Designing a minibinder against a DUF2383 domain-containing protein

The surface covered by the binder was mostly helical, a methionine-rich stretch beside a shallow recess edged with polar side chains. It belonged to a DUF2383 domain-containing protein from Bacillota, and the binder was a three-helix miniprotein of 67 residues. Every structure and binding verdict here came from prediction, and none was measured.

Target sequence: MDHDAELLTFIHQNARMGVETTAHLAELVADGPFRDTLLEQHRSYRDIAGRAESLSPKPLKDVPLPGKAMSSLMIDLKTLGDKSSSHIAQMMVKGSANGIIEITKRIRQYEGTVQEAEQLAQELLALEEKHVEDLKGFIC

Starting binder sequence: DDEEEIEEIVEILSELFYRAKRRLERGENTEEAKESIRRIFSILKVLIKRSGGNYYWFDFLLDDDDQ

In silico complex, binder last:
């Protein structure tokens, strides 16, 4: 069983989707503290994804084009009527909360031997927890 | 093969969405445009559930909040 590859793939796939979603949302919102928060989250997901790539002995695939396109279209649909920071922050908190659940499950299921992979998963978990805290300030 | 079909469907949905969005912006056939958008949203939710992969970001998109 290749538990290290499974964990690194999970980290990378979700970090890459985080990169795509935060980039798209940052294009929809006005300059200001909320946009700065989105760009900070974008950079953090890029960092996690790059570190997963460095730890993987095999190349990790980016999000396939259908996945990027579905995410982009769904964001446009969900924000068509309300692009407020509060609405978008609420959407993002839900995504990060689900991330906390799923990352926790993967860490507890992890039976591999590469400590750096588990450490990176713990960092992604802490990142999602931080995102929830940072986003709460924009909900009204 | 499945990815190619899904890509084609999403491209069609995207084109239909942006056409409807432009109609809303111009005030042209706004009720038809709104209904088109609702149908596109419904189809995309089904597509994501069946074909979207296991991204934890997708679960919030499928959450049962009305637009």
């Amino acid at each position: 069983m290749d538990h290290d590859a499974e964990l690194l793939t999970f980290i990378h796939q979700n970090a890459r989707m985080g990169v795509e979603t935060t980039a798209h949302l940052a294009e929809l919102v006005a300059d200001g503290p909320f946009r700065d928060t989105l760009l900070e989250q974008h950079r953090s997901y890029r960092d996690i994804a790059g570190r997963a790539e460095s730890l993987s002995p095999k190349p990790l695939k980016d999000v396939p084009l259908p996945g990027k396109a579905m995410s982009s279209l769904m964001i446009d649909l969900k924000t068509l009527g309300d692009k407020s920071s509060s609405h978008i922050a609420q959407m993002m908190v839900k995504g990060s909360a689900n991330g906390i659940i799923e990352i926790t499950k993967r860490i507890r299921q992890y039976e591999g031997t590469v400590q750096e992979a588990e450490q990176l998963a713990q960092e992604l978990l802490a990142l999602e927890e931080k995102h929830v805290e940072d986003l709460k300030g924009f909900i009204c | 093969d499945d990815e190619e079909e899904i890509e084609e469907i999403v491209e069609i949905l995207s084109e239909l969405f942006y056409r409807a969005k432009r109609r809303l912006e111009r005030g042209e056939n706004t009720e038809e445009a709104k209904e088109s958008i609702r149908r596109i949203f419904s189809i995309l939710k089904v597509l994501i559930k069946r074909s979207g992969g296991n991204y934890y970001w997708f679960d919030f998109l499928l959450d049962d909040d009305d637009q």

The binder's first two helices lay along the target from Leu65 to Leu80, while its third reached toward target Asn14, Gly95 and Asn98. All mutations were in the binder, and each mutant was built on the running best and compared with it.

1. Leu13Val + Ile40Thr changed a leucine that grazed target Leu73 and an isoleucine that rested on target Leu77. Predicted affinity fell steeply. Val13 packed against Leu73, but Thr40 scarcely reached Leu77, and the binder's second helix lost contacts with target Met70 and Met74. A polar hydroxyl may have suited this greasy surface poorly, though either mutation could have been responsible.

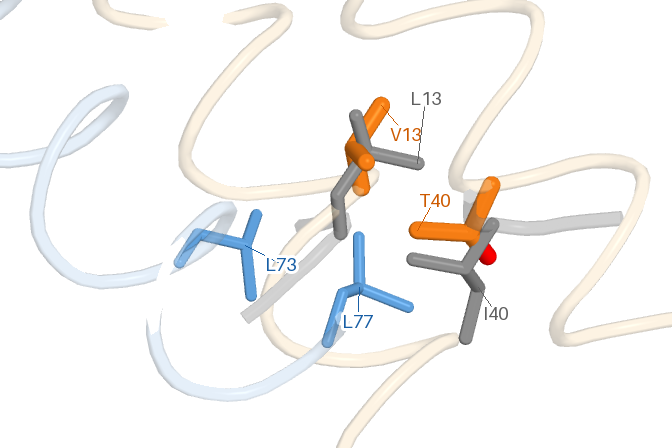
Leu13Val + Ile40Thr beside target Leu73 and Leu77, with old side chains in gray, new ones in orange and target residues in blue. Here and below, any dashes link polar atoms that lie close in one sampled model; the description keeps to bonds found in a majority of the models.

2. Leu47Phe + Gly52Ala altered two neighbours of target Met70, the leucine packed against it and the loop glycine just brushing it. This mutant came out behind in the prediction. Phe47 only skimmed Met70, and Ala52 had no lasting contact. The ring may have fitted poorly, or the loop may have needed glycine's flexibility.

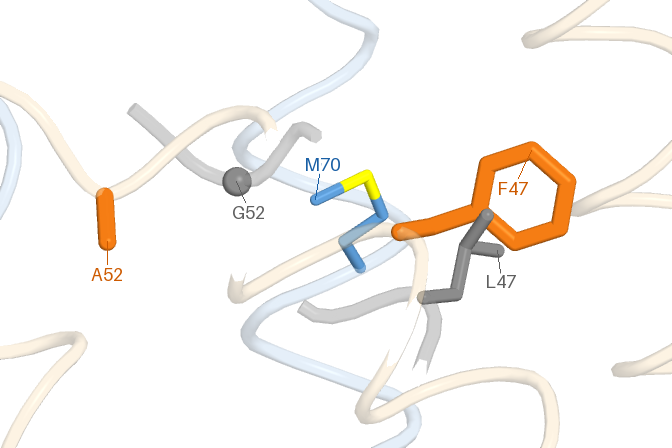
Leu47Phe + Gly52Ala near target Met70.

3. In Phe41Gly + Tyr56Pro, the phenylalanine had covered target Met74, Leu77 and Lys78. The tyrosine had lain among target Phe10, Gly99, Glu102 and Ile103, hydrogen-bonding to Glu128 and, through its backbone, to Asn14 and Asn98. The modelled interface deteriorated badly. Gly41 hardly touched the target, and Pro56 retained only Glu102. Losing both rings, along with a backbone NH that proline lacks, probably explained the drop.

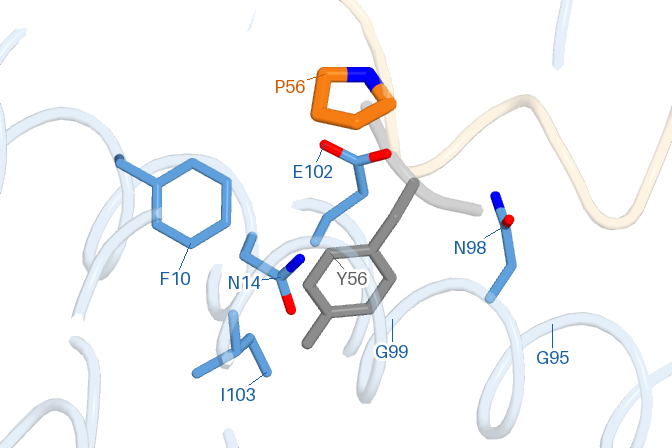
Tyr56Pro with target Phe10, Asn14, Asn98, Gly99, Glu102 and Ile103.

4. Ile6Leu + Ile48Met replaced one isoleucine on target Pro66 and another on target Met70 and Met74. Predicted affinity rose, and this mutant became the running best. Leu6 now reached Met70 as well as Pro66, while Met48 kept the same partners. Side chains without isoleucine's branch near the backbone may have settled more easily against the methionines, but neither mutation was tested alone.

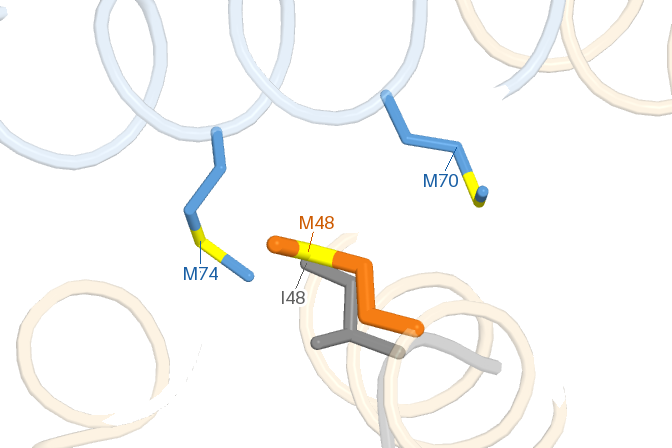
Ile48Met against target Met70 and Met74.

5. Trp57Phe + Phe58Gln acted on the third helix. The tryptophan had touched target Met17, Gly18, Thr21, Tyr45 and Gly95 and hydrogen-bonded to the Asn14 backbone, while the phenylalanine lay on target Met17 and Gly67. Predicted affinity was essentially unchanged, and the running best stayed. Phe57 kept only Gly95, and Gln58 found no stable partner. The contacts did not explain why so much could be lost so cheaply.

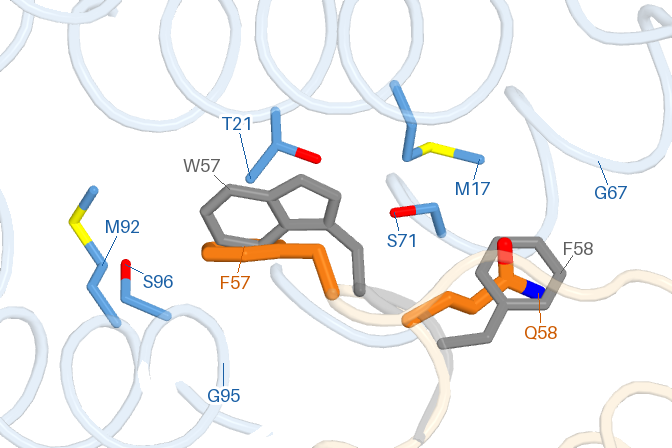
Trp57Phe + Phe58Gln near target Met17, Thr21, Gly67, Ser71 and Gly95.

6. Ile40Val + Asn54Gln involved residues that by now only brushed the target, Ile40 at Leu73 and Leu77, and Asn54 at Asn14. The mutant came out about level in the prediction and was not kept. Val40 stayed in light contact, as did Gln54, which also reached target Gln13. Both positions apparently tolerated a conservative swap.

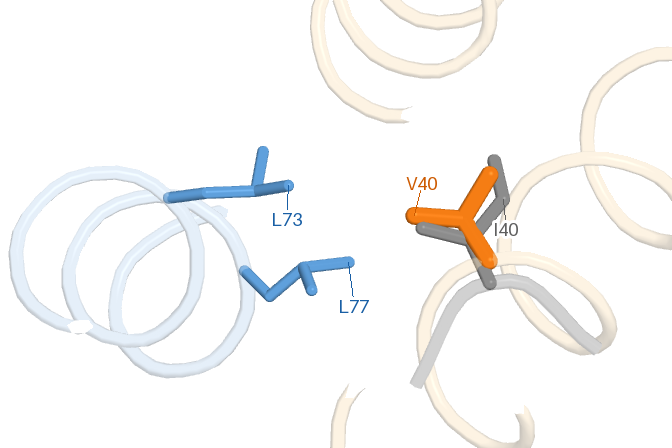
Ile40Val beside target Leu73 and Leu77.

7. With Lys45Tyr + Tyr55Leu, the outgoing lysine had grazed target Met74, and the tyrosine had packed on target Gln13, Met17 and Val63. Predicted affinity held roughly steady, so the running best remained. Tyr45 of the binder met target Met70, and Leu55 kept the old partners and added Asn14. The pose shifted, moving binder Val10 from target Ala69 and Met70 to Leu65 and Pro66, so gains and losses may have cancelled.

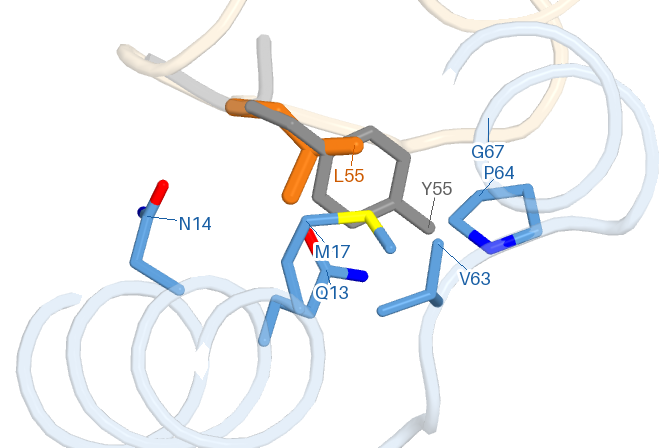
Tyr55Leu among target Gln13, Asn14, Met17 and Val63.

8. Leu44Phe + Phe58Ala changed a leucine nestled among target Met70, Leu73 and Met74, and the ring on target Met17 and Gly67. The result was a much poorer predicted binder. Phe44 gained Pro66 and Ala69 but left Met74, and Ala58 barely reached Met70. Since the ring at 58 had been given up without penalty in mutant 5, crowding at 44 seemed the likelier cause, though alanine may also have been too small.

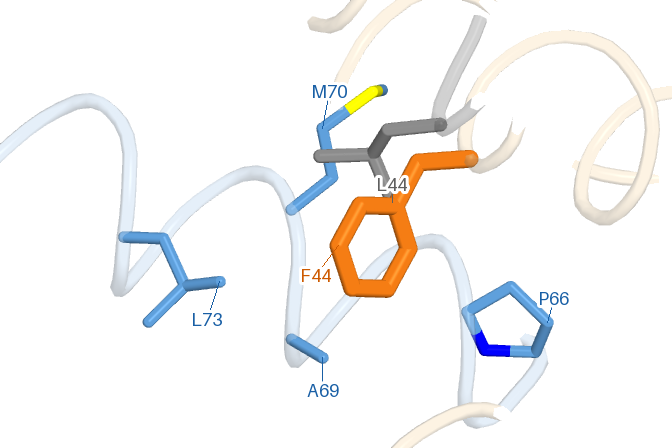
Leu44Phe with target Pro66, Ala69, Met70 and Leu73, the old binder superimposed on the new pose.

9. Glu7Phe + Phe60Glu exchanged a glutamate lying on target Leu65 and a phenylalanine lying on target Met91, Lys94 and Gly95. The modelled interface improved, making this the running best. Phe7 spread across target Leu65, Pro66 and Ala69, Glu60 sat against Lys94, Gly95 and Asn98, and binder Asp66 gained a hydrogen bond to target His87. Each site plausibly received better-matched chemistry, a ring on a nonpolar patch and an acid near a lysine, although Glu60 showed no salt bridge and the credit could not be divided.

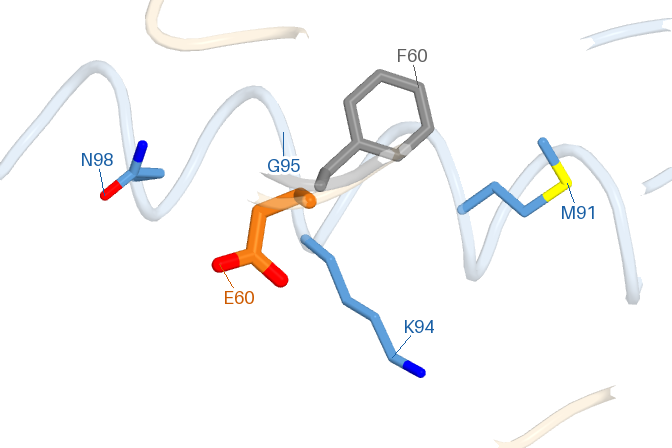
Phe60Glu beside target Met91, Lys94, Gly95 and Asn98.

10. Val10Leu + Phe17Leu took on the first helix, where the valine touched target Ala69 and Met70, and the phenylalanine spanned target Leu73, Asp76, Leu77 and Leu80. Predicted affinity decreased sharply. Leu10 made only glancing contacts, Leu17 held just Leu73 and Leu77, and binder Phe7 slipped off Leu65 and Ala69. Extra bulk at 10 may have displaced the helix while the smaller residue at 17 weakened its hold.

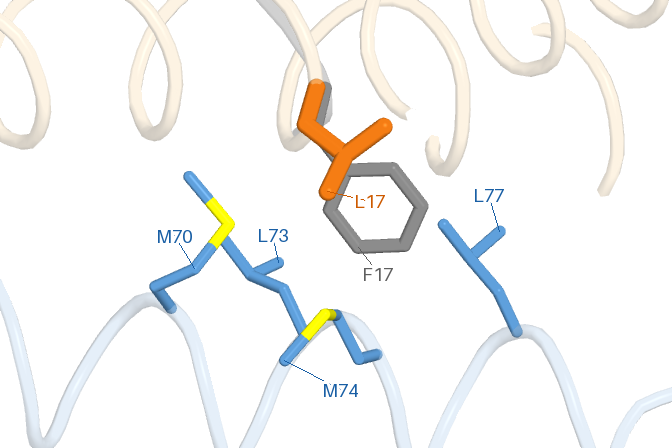
Phe17Leu near target Met70, Leu73, Met74 and Leu77, with the old binder overlaid on the new pose.

11. Phe17Gln + Tyr56Phe replaced the ring spanning target Leu73 to Leu80 and removed the hydroxyl from the tyrosine bonded to target Glu128. The prediction put this mutant behind. Gln17 lost Asp76 and Leu80, and binder Tyr18 lost its hydrogen bond to Asp76. Phe56 kept the backbone bonds and most of the packing, but neither the Glu128 hydrogen bond nor the Phe10 contact. Either set of losses could have accounted for the decline.

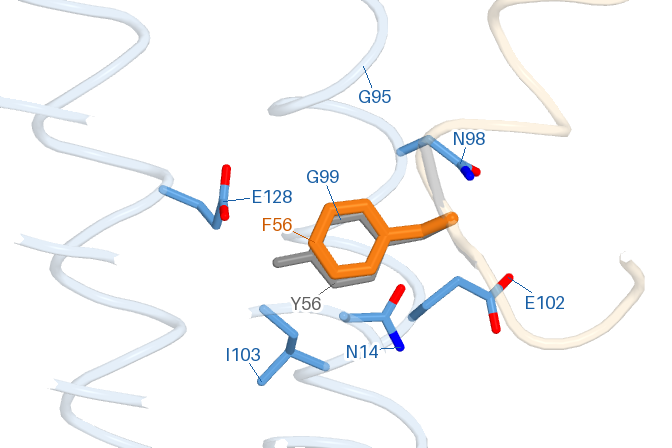
Tyr56Phe among target Asn14, Asn98, Gly99, Glu102, Ile103 and Glu128.

12. Leu47Trp + Leu62Tyr enlarged two leucines at the fringe, the first by now only grazing target Met70 and the second grazing target Met74 and Lys78. Predicted affinity fell. Trp47 and Tyr62 still merely skimmed their respective methionines, so the added bulk bought no packing. The contacts offered little further explanation.

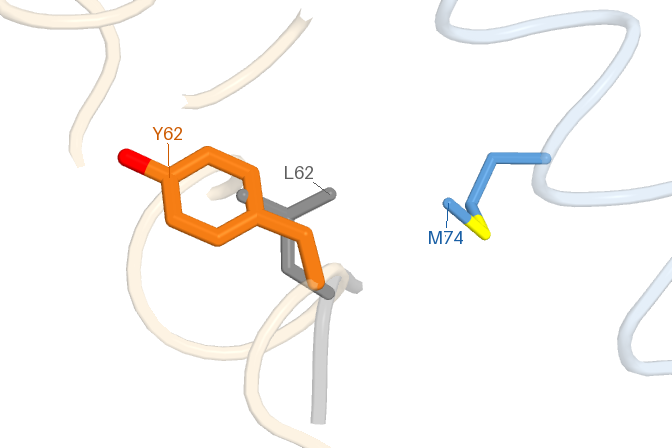
Leu62Tyr next to target Met74.

13. Val10Ser + Ile37Leu changed the valine on target Ala69 and Met70 and an isoleucine on target Leu80. This was a poorer predicted binder. Leu37 preserved the Leu80 contact, whereas Ser10 touched Ala69, Met70 and Leu73 only lightly. Serine was probably too small and polar for the spot, which, together with mutant 10, suggested a narrow preference for valine.

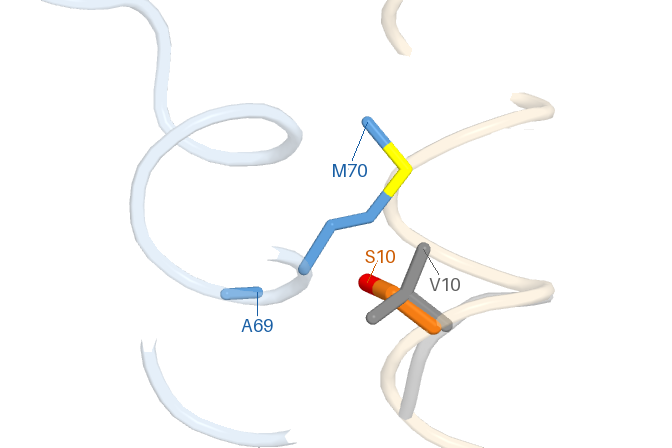
Val10Ser facing target Ala69 and Met70.

14. Phe17Leu + Leu61Gly again removed the ring spanning target Leu73 to Leu80, along with a leucine that packed on target Met74 and made a backbone hydrogen bond to Lys78. The modelled interface deteriorated. Leu17 fell short of Asp76 and Leu80, and binder Tyr18 lost its hydrogen bond. Gly61 made no lasting contact, and binder Glu60 came away from target Lys94 and Gly95. Glycine may have loosened the third helix, compounding the loss at 17.

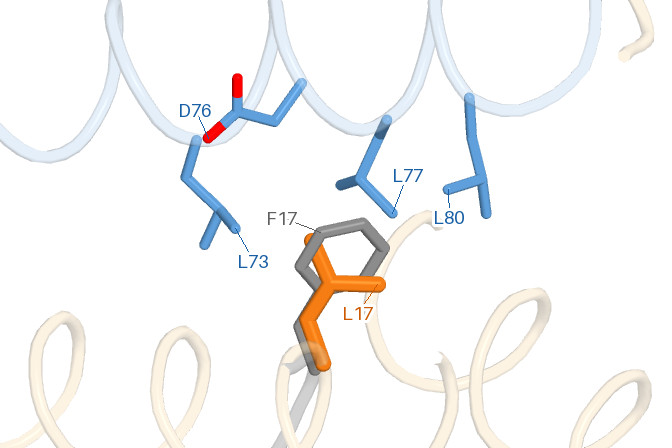
Phe17Leu with target Leu73, Asp76, Leu77 and Leu80.

15. Leu6Phe + Ile40Met replaced the leucine on target Pro66 and the isoleucine brushing target Leu73 and Leu77. The mutant came out far behind in the prediction. Phe6 stayed on Pro66, Met40 had no steady contact, and binder Ile37 and Met48 lost target Leu80 and Met74, respectively. The larger residues may have disturbed how the helices sat, though the blame could not be assigned.

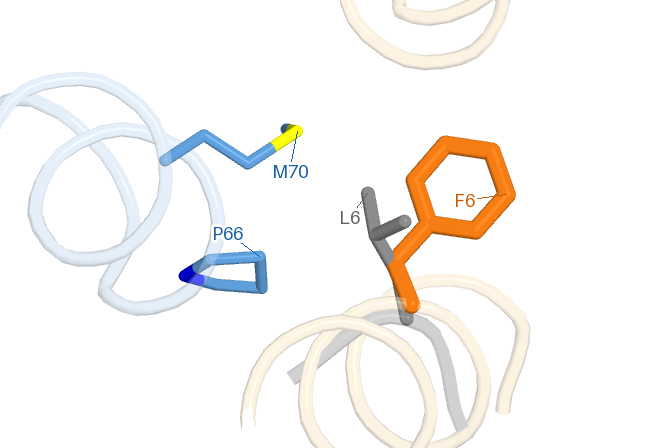
Leu6Phe near target Pro66 and Met70.

16. Phe7Tyr + Asp66Trp altered the ring on target Leu65, Pro66 and Ala69 and the tail aspartate bonded to target His87. Predicted affinity barely moved, and the running best stood. Tyr7 kept the same partners. Trp66 packed on target Leu77 and Leu80 and hydrogen-bonded to the Leu77 backbone, while binder Asp64 took over the salt bridge to target Lys94 from Asp63. The tail seemingly traded one arrangement for a comparable one.

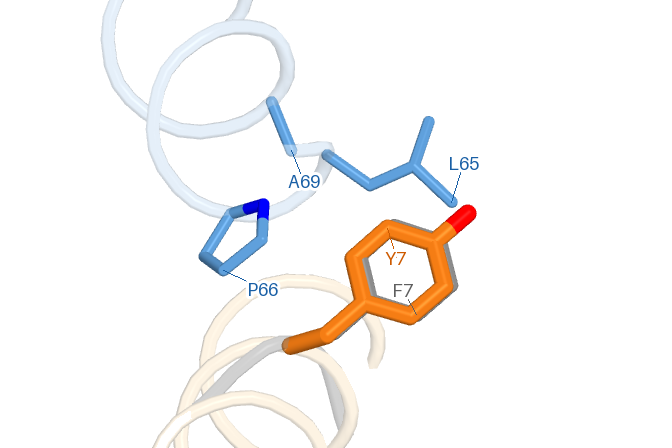
Phe7Tyr over target Leu65, Pro66 and Ala69.

The best design overall was mutant 9, carrying Ile6Leu + Glu7Phe + Ile48Met + Phe60Glu. It was a better predicted binder than the start, with a confidently modelled interface.

Final binder sequence: DDEEELFEIVEILSELFYRAKRRLERGENTEEAKESIRRIFSILKVLMKRSGGNYYWFDELLDDDDQ

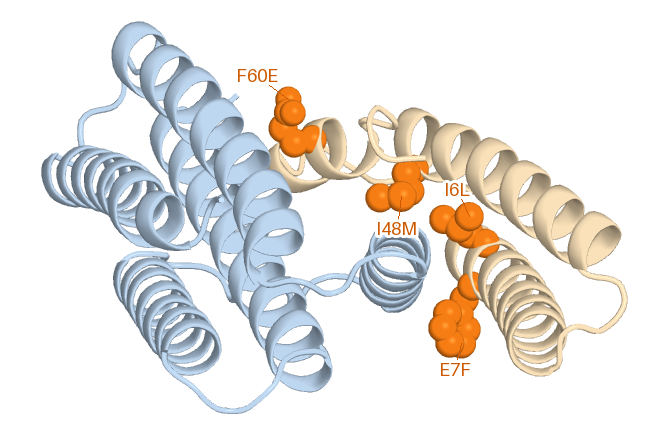
The whole final complex, with the target in pale blue, the binder in pale orange and side chains that differ from the start as orange spheres.

Because mutations came in pairs, the lessons for single positions remained inferences. Along the target's stretch from Leu65 to Leu80, the predictions favored closely fitted nonpolar side chains: leucine at binder position 6, an aromatic ring at 7, valine at 10, phenylalanine at 17 and 41, leucine at 44 and 61, and methionine at 48. On the more polar side they favored Tyr56, with its hydrogen bonds to target Asn14, Asn98 and Glu128, and acidic residues near target Lys94. Binder positions 54, 55, 57 and 66 appeared more forgiving, and 58 accepted glutamine.

The predictions disfavored mutants with rings at 6, 44, 47 or 62, leucine or serine at 10, threonine or methionine at 40, glycine at 41 or 61, and proline at 56. Every mutant that gave up binder Phe17 fell behind. Overall, the modelled target preferred side chains matched to the local size and polarity of its surface over added bulk.